Biochemist: Which surface of the target does the binder cover? The target is a YcfA family protein from Halobacteria, possibly a single domain of it, and the binder is a nanobody.

Target: MGRRRYSGEDVRKVLVNHGPFYVDRIRGDHYILRWEPPADHDSSSRTVPVPDHDDLSTGTLRAIGEQAGMKDFQAFLDWLDRNS

Starting nanobody: QVQLQESGGGLVQPGGSLRLSCAASGFTLSNYTMGWFRQAPGKEREFVAASDWSDGRTNYADSVKGRFTISTDNAKNTVYLQMNSLNSGDTAVYYCAANLFKNSPLGLEELYVYWGQGTQVTVSS

In silico complex, binder last:
């Protein structure tokens, strides 16, 4: 049983539809997703570049999860699976 | 913008009950996971309870299971924590928080992005 494939489009859709992110802009072959906390909250803004590729590498997926705020990589993959 | 305001804290005797409220503004809480966390003096903040309206899941920390109940009133955009059979181990500042990752792990604090300022609960003999 091989590794599940994750496209940039699928990951972007889950982050936007089931997470707090919006598409801020497109830069080259990347969608730049963002979330900004209210000014008076103790949280940092998040920027999540998502490549518009058909098969994201494990390293790319890990980076996306960390930037989105989900440092547990297996939890991130499980979350993508639940919401795809 | 988004704000969470806790209320209902106070002094209560062991074995007593208390109901905490958390009023949300700037978003509709029924679209998100809401959670309660607490922090006792000198300890790390810990998960207490959460409810995810999108998939109907609830989860409670083992130390409060069977004694605490999370619920909501969507008309008031408010989440509640009913606390029964209180003991000295429940003394803490209680925080309401919102997790904007739908269908996500309920007890994973890093996913909670909006936080209230906290309300003190003190259980004294």
């Amino acid at each position: 049983m091989g590794r599940r494939r994750y496209s940039g489009e699928d990951v972007r859709k889950v982050l936007v539809n089931h997470g707090p992110f919006y598409v801020d802009r497109i830069r080259g072959d990347h969608y730049i997703l963002r979330w900004e906390p209210p000014a008076d909250h103790d949280s940092s803004s998040r920027t999540v570049p998502v490549p518009d590729h058909d098969d994201l590498s494990t390293g790319t997926l890990r980076a996306i999860g960390e930037q989105a705020g989900m440092k547990d990589f297996q939890a991130f993959l499980d979350w993508l699976d639940r919401n795809s | 913008q988004v704000q969470l305001q806790e209320s209902g804290g106070g002094l209560v005797q062991p074995g007593g009950s208390l109901r905490l409220s958390c009023a949300a503004s700037g978003f509709t809480l029924s679209n998100y996971t809401m959670g309660w966390f607490r922090q006792a003096p000198g300890k790390e903040r810990e998960f207490v309870a959460a409810s995810d309206w999108s998939d109907g899941r609830t989860n409670y920390a083992d130390s409060v299971k069977g004694r605490f109940t999370i619920s909501t009133d969507n008309a008031k955009n408010t989440v509640y924590l009913q606390m029964n059979s209180l003991n000295s181990g429940d003394t803490a500042v209680y925080y309401c928080a919102a997790n904007l990752f739908k269908n996500s792990p309920l007890g994973l604090e890093e996913l909670y992005v909006y936080w209230g300022q906290g309300t003190q609960v003190t259980v004294s003999s």

Structural biologist: It covers a patch of loops and helices around the target's Pro20, Met70 and Trp79, extending to Trp35 and Pro38, mostly using CDR3. Nanobody residues are numbered sequentially along the chain. Every structure and binding effect we discuss is computed, not measured.

Biochemist: Each candidate is compared with the parent, the best design so far. What's the predicted verdict on Glu110Trp+Leu111Tyr?

Structural biologist: Unfavorable: much weaker binding. In the parent's CDR3, Glu110 lies against the target's Met70 and Lys71 and hydrogen-bonds to the Lys71 backbone, while Leu111 rests on Met70. The candidate has no reliable placement on the target. Adjacent aromatic rings may crowd this loop, but either mutation could be responsible.

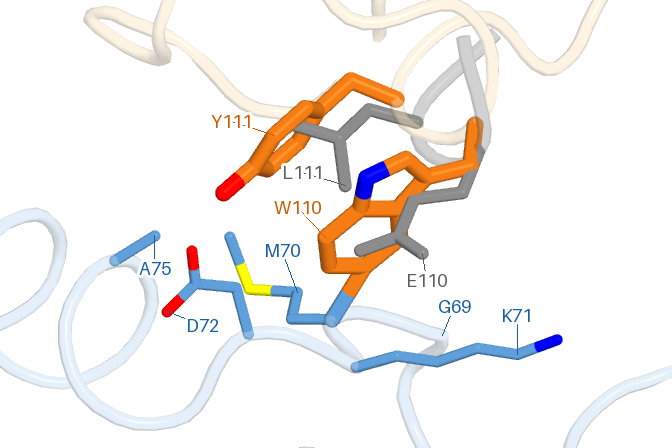
Glu110Trp+Leu111Tyr near the target's Met70 and Lys71, with old side chains gray, new ones orange and target residues blue. Only one of the repeated predictions is pictured each time, with dashes for its possible hydrogen bonds; the text goes by what most predictions agree on, which may be fewer bonds.

Biochemist: Judge Phe101His+Glu110Ser: does predicted binding drop?

Structural biologist: Yes, steeply, and no convincing complex emerges. The parent's Phe101, in CDR3, nestles among the target's Pro20, Phe21, Met70 and Trp79. Histidine is smaller and more polar, so it probably suits that greasy site poorly. Glu110 changes too, however, which leaves the cause open.

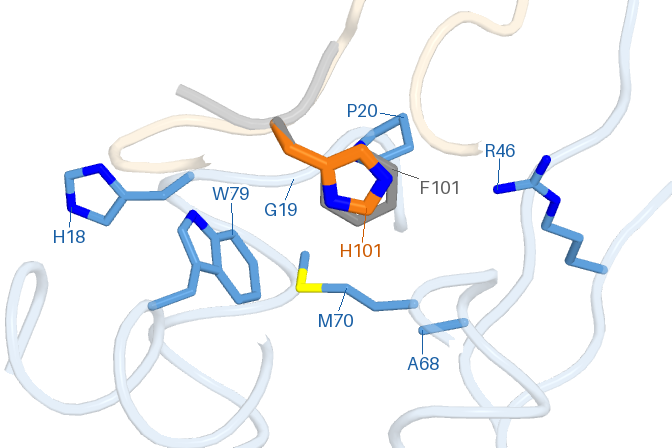
Phe101His laid onto the parent's pose, among the target's Pro20, Met70 and Trp79.

Biochemist: Is the target expected to be bound less tightly after Asn103Trp?

Structural biologist: Yes, far less tightly. Asn103 in CDR3 hydrogen-bonds to the target's Asn83 and makes a backbone hydrogen bond with Arg82. With tryptophan, the binding arrangement becomes uncertain. I infer that a bulky ring fits badly against this polar stretch of helix.

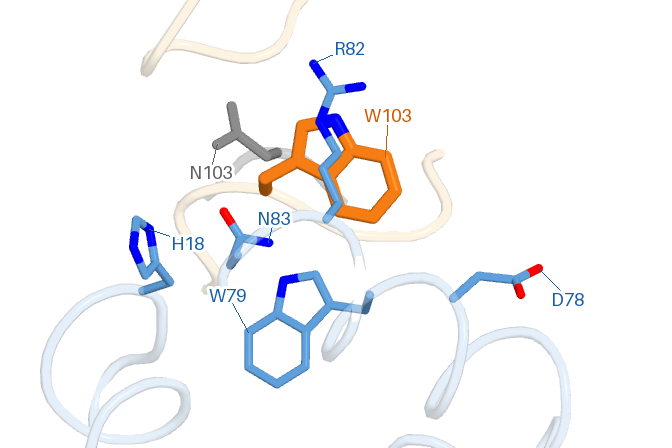
Asn103Trp beside the target's Trp79, Arg82 and Asn83.

Biochemist: Rate Asp55Glu+Glu110Phe: helps, hurts, or neutral?

Structural biologist: It hurts predicted binding, and the nanobody docks differently. Asp55 in CDR2 forms a salt bridge with the target's Arg82, whereas Glu55 pairs with Lys71. Phe110 lies on Gly19 and Pro20, away from the Met70 and Lys71 that Glu110 touches. Both new residues find chemically sensible partners, but in an arrangement that scores as less favorable overall.

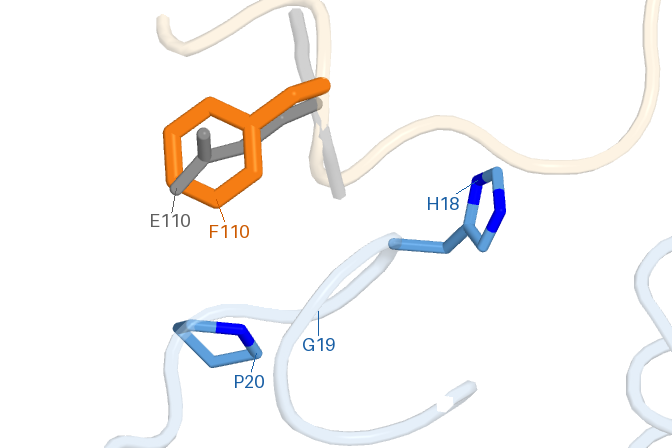
Glu110Phe near the target's Gly19 and Pro20, with the old binder laid onto the new pose.

Biochemist: What's the computed verdict on Tyr114Lys?

Structural biologist: Unfavorable: weaker binding. Tyr114, at the end of CDR3, sits against the target's Trp35, Pro38 and His41. Lysine keeps contact with His41, adding a backbone hydrogen bond there and a salt bridge to Asp40, but gives up Trp35 and Pro38. An exposed charge pair apparently cannot repay the lost ring packing.

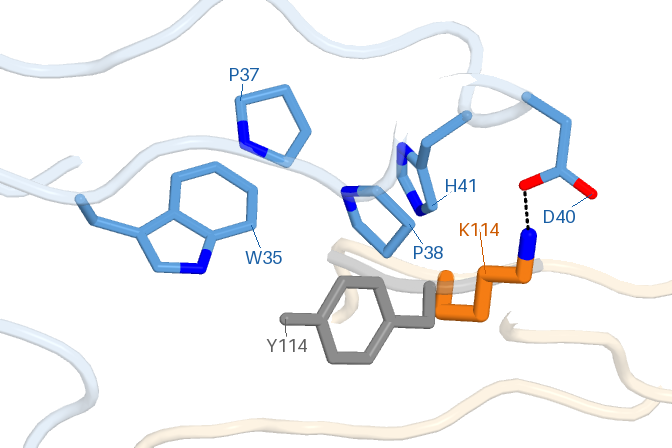
Tyr114Lys with the target's Trp35, Pro38, Asp40 and His41.

Biochemist: Judge Glu110Trp alone: does modelled binding drop?

Structural biologist: Yes, sharply. Glutamate's contacts with the target's Met70 and Lys71 give way to a complex too uncertain to interpret. So this mutation is damaging even without Leu111Tyr, plausibly because the large indole cannot fit beside that target loop.

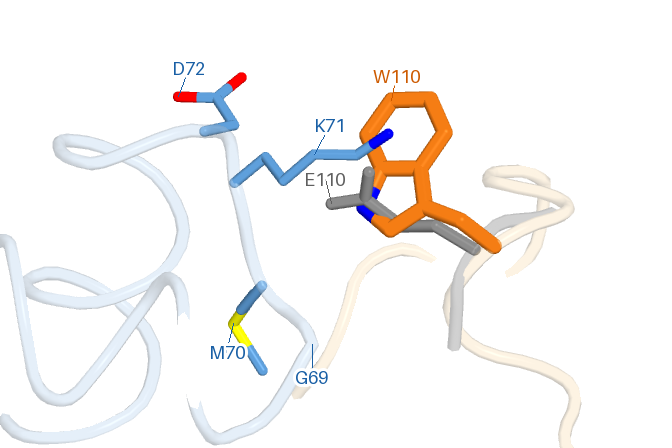
Glu110Trp laid onto the parent's pose, beside the target's Gly69, Met70 and Lys71.

Biochemist: Should we expect a looser hold on the target after Phe101His+Tyr114Arg?

Structural biologist: Yes, much looser, with no dependable pose. This alters both the ring lodged between the target's Pro20 and Trp79 and the ring lying on Pro38. Both candidates containing His101 fare badly, consistent with a need for hydrophobic packing there, though neither isolates it.

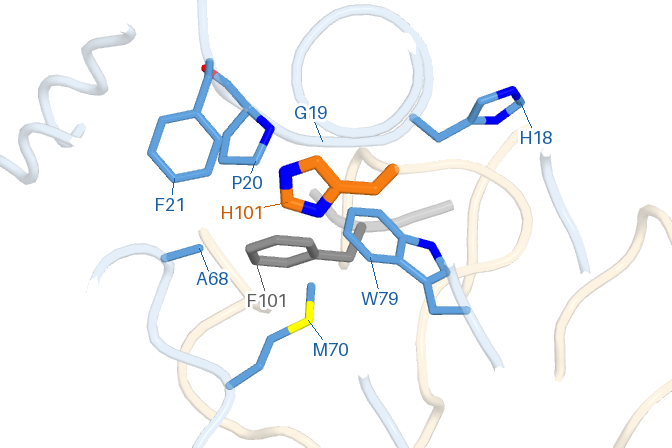
Phe101His among the target's Pro20, Phe21, Met70 and Trp79.

Biochemist: How does Tyr114Gly rate in the predictions?

Structural biologist: It hurts. Glycine only grazes the target's His41, and the packing on Trp35 and Pro38 disappears. Elsewhere, the binder's Glu110 gains a backbone hydrogen bond with Arg46 but leaves Lys71, and Asp55 loses its salt bridge to Arg82. Removing the ring seems to unsettle more than its immediate surroundings.

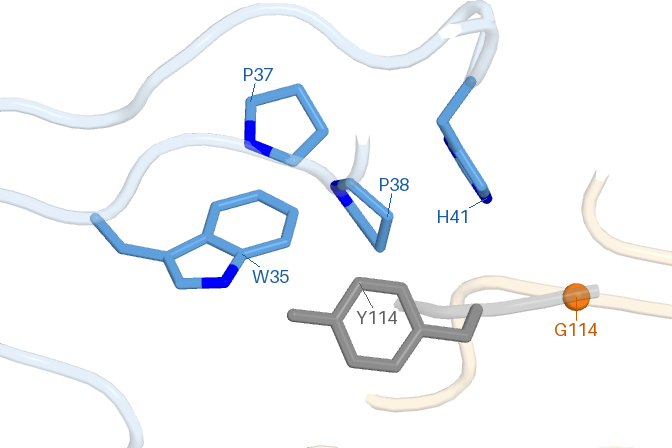
Tyr114Gly opposite the target's Trp35, Pro38 and His41.

Biochemist: What's the predicted verdict on Ser104Leu+Val113Tyr?

Structural biologist: Strongly unfavorable: much weaker binding. In the parent's CDR3, Ser104 just brushes the target's Trp79, and Val113 rests on Trp35. Both replacements are larger, and the nanobody no longer settles into a credible pose. Crowding is plausible at either position.

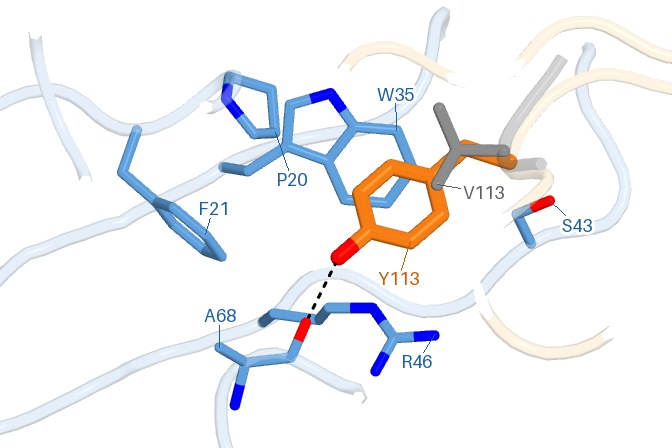
Val113Tyr near the target's Pro20, Trp35 and Arg46.

Biochemist: Judge Val113Phe+Tyr114Asn: does computed binding fall?

Structural biologist: Yes, it falls. Phe113 keeps valine's contact with the target's Trp35 and reaches Pro38, but Asn114 merely skims His41, and the binder's Glu110 slips off Lys71. A ring at 113 apparently does not make up for losing the one at 114. The starting design is still the parent.

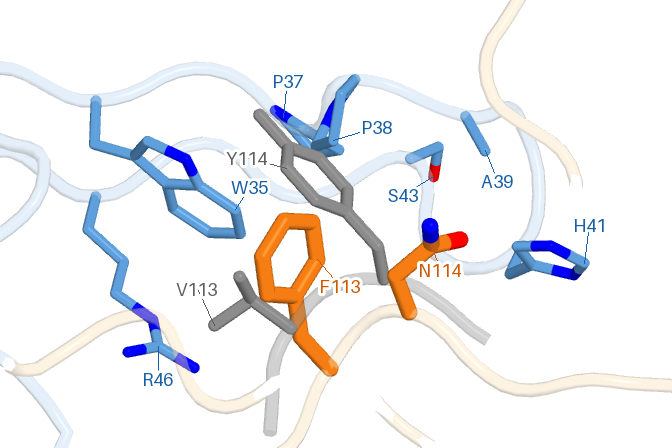
Val113Phe+Tyr114Asn beside the target's Trp35, Pro38 and His41.

Biochemist: Will the target be bound less tightly after Leu111Val+Val113Met, according to the model?

Structural biologist: No, more tightly, so this becomes the parent. Val111 stays on the target's Met70, as leucine does. Met113 extends beyond valine's contact with Trp35 to reach Pro20 and Arg46. Backbone hydrogen bonds appear between the binder's Lys102 and Asn83, and between its Glu110 and Arg46. Glu110 loses its bond to the Lys71 backbone, and Asp55 its salt bridge to Arg82, while a repulsive approach of the binder's Arg57 to Arg82 fades in this model. Flexible methionine may fill space that valine leaves empty, but the gain belongs to the pair.

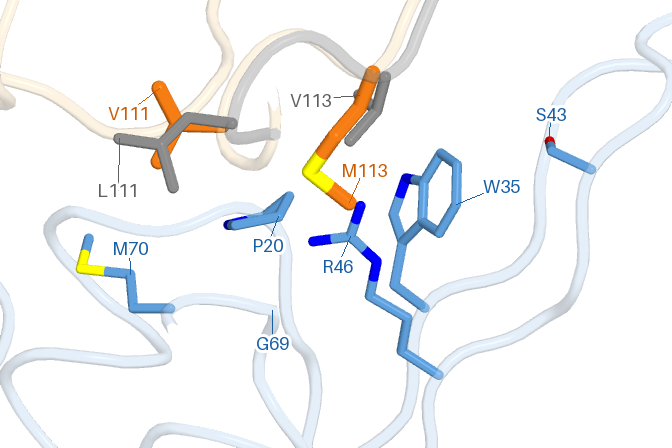
Leu111Val+Val113Met with the target's Pro20, Trp35, Arg46 and Met70.

Biochemist: Rate Ser104Gly: helps, hurts, or neutral?

Structural biologist: It helps predicted binding and is carried forward. Serine lightly touches the target's Met70, Trp79 and Arg82, and glycine just brushes Trp79 and Arg82, so those contacts explain little. Next door, however, the binder's Pro105 now settles on Met70, while Glu110 loses its packing on Lys71. Glycine may let the loop bend into a closer fit.

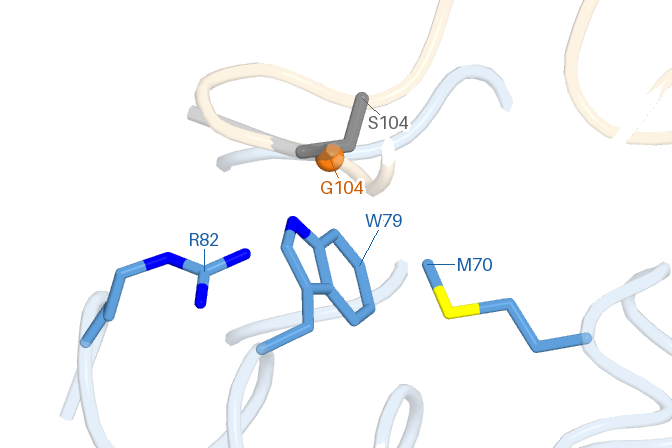
Ser104Gly near the target's Met70, Trp79 and Arg82.

Biochemist: What's the modelled verdict on Leu100Lys+Gly104His?

Structural biologist: Unfavorable: far weaker binding, without a trustworthy pose. Leu100 in CDR3 lies on the target's Pro20 and Trp35, so lysine brings a charge to a nonpolar surface. Histidine adds bulk where Gly104 passes Trp79 and Arg82. Either could do the damage.

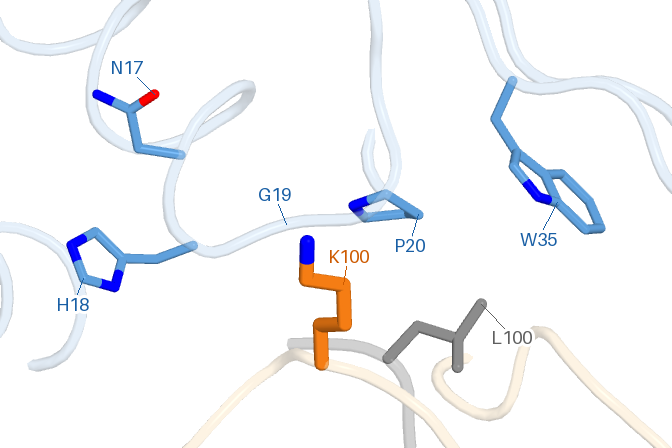
Leu100Lys near the target's Pro20 and Trp35.

Biochemist: Judge Arg57Gln+Met113Tyr: is binding expected to drop?

Structural biologist: Yes, by a lot. Arg57 in CDR2 again sits near the target's like-charged Arg82 in this parent, and glutamine makes no lasting contact. Tyr113 keeps methionine's contacts with Trp35 and Arg46 and hydrogen-bonds to the Ala68 backbone, but loses Pro20. The binder's Leu108 gains packing on Asp72 and Glu110 on Lys71, while framework Trp115 loses its backbone hydrogen bond with His41. A rigid ring may displace the loop, though these contacts don't fully explain so large a drop.

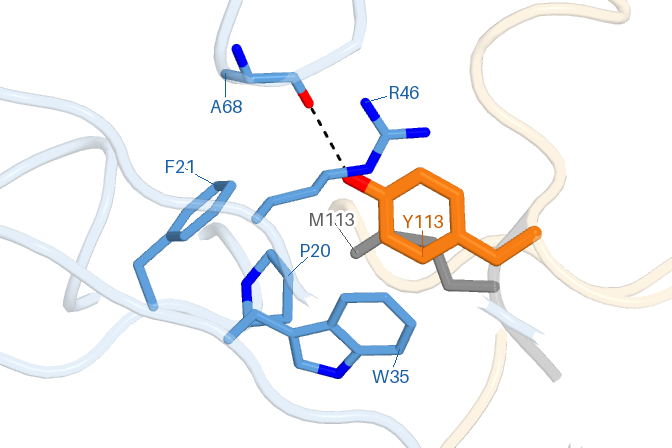
Met113Tyr among the target's Pro20, Trp35, Arg46 and Ala68.

Biochemist: Does the prediction show looser binding after Arg57Trp+Val111Arg?

Structural biologist: Yes, far looser, and no clear docking arrangement remains. Tryptophan removes the like charge near the target's Arg82 but adds a big ring. Arginine replaces the small hydrophobic Val111 on Met70 with a long, positive side chain. That looks a poor match, although the mutations can't be separated.

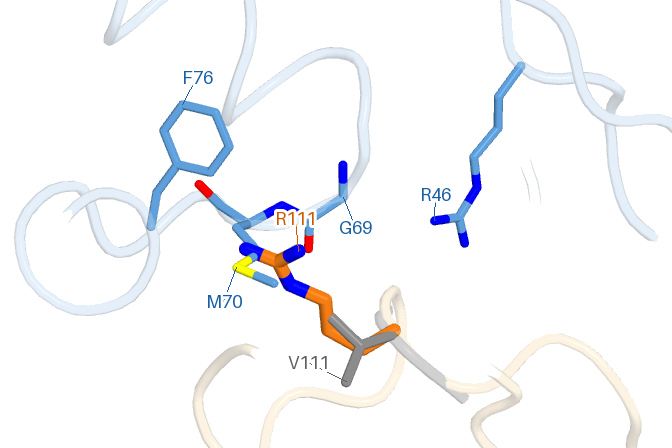
Val111Arg laid onto the parent's pose, near the target's Arg46, Gly69 and Met70.

Biochemist: Rate Asn103Gln+Glu110Ser for predicted binding.

Structural biologist: It helps, and both mutations are kept. Gln103 retains the backbone hydrogen bond with the target's Arg82 but loses asparagine's bond to Asn83. Ser110 keeps glutamate's backbone bond with Arg46 and its packing on Gly69, and adds a hydrogen bond to the Gly69 backbone. A short hydroxyl side chain may suit that loop, though neither mutation is tested alone. Serine's acceptability here also points toward His101 as the problem in Phe101His+Glu110Ser, albeit on a different parent.

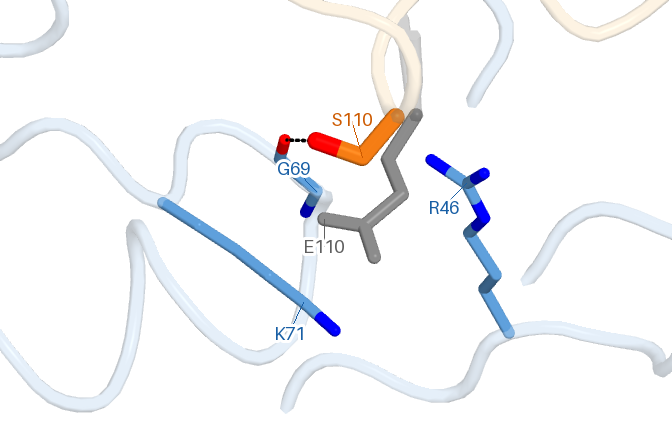
Glu110Ser beside the target's Arg46, Gly69 and Lys71.

Biochemist: Which design comes out best overall?

Structural biologist: That last candidate, carrying Asn103Gln+Ser104Gly+Glu110Ser+Leu111Val+Val113Met. Its interface is modelled with confidence, and it is predicted to bind far better than the starting nanobody.

Final nanobody: QVQLQESGGGLVQPGGSLRLSCAASGFTLSNYTMGWFRQAPGKEREFVAASDWSDGRTNYADSVKGRFTISTDNAKNTVYLQMNSLNSGDTAVYYCAANLFKQGPLGLESVYMYWGQGTQVTVSS

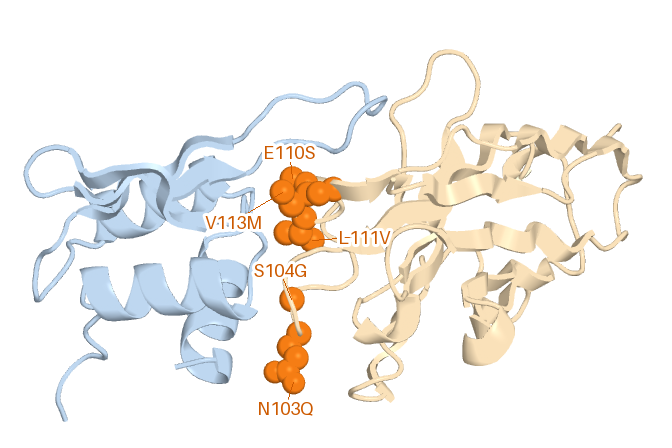
The whole final complex, with the target pale blue, the binder pale orange and side chains that differ from the start as orange spheres.

Biochemist: So what does this target want from a binder?

Structural biologist: The predictions favor a CDR3 that spreads hydrophobic side chains over the patch. The binder's Phe101 sits among the target's Pro20, Phe21, Ala68, Met70 and Trp79. Leu100 and flexible Met113 cover Pro20 and Trp35, while Pro105, Leu108 and Val111 gather on Met70. An aromatic ring at 114 is favored against Pro38, since lysine and glycine each weaken predicted binding.

Around that packing, they favor glycine at 104, a small polar residue at 110 and an amide at 103, with backbone hydrogen bonds linking binder residues 102, 103, 110 and 115 to the target's His18, Arg82, Arg46 and His41, respectively. The Asp55 salt bridge appears dispensable.

They disfavor tryptophan at 103 or 110 most clearly. With less certainty, because the evidence comes from paired mutations, they also argue against histidine at 101, bulk at 104, rings at 113 and positive charge at 100 or 111.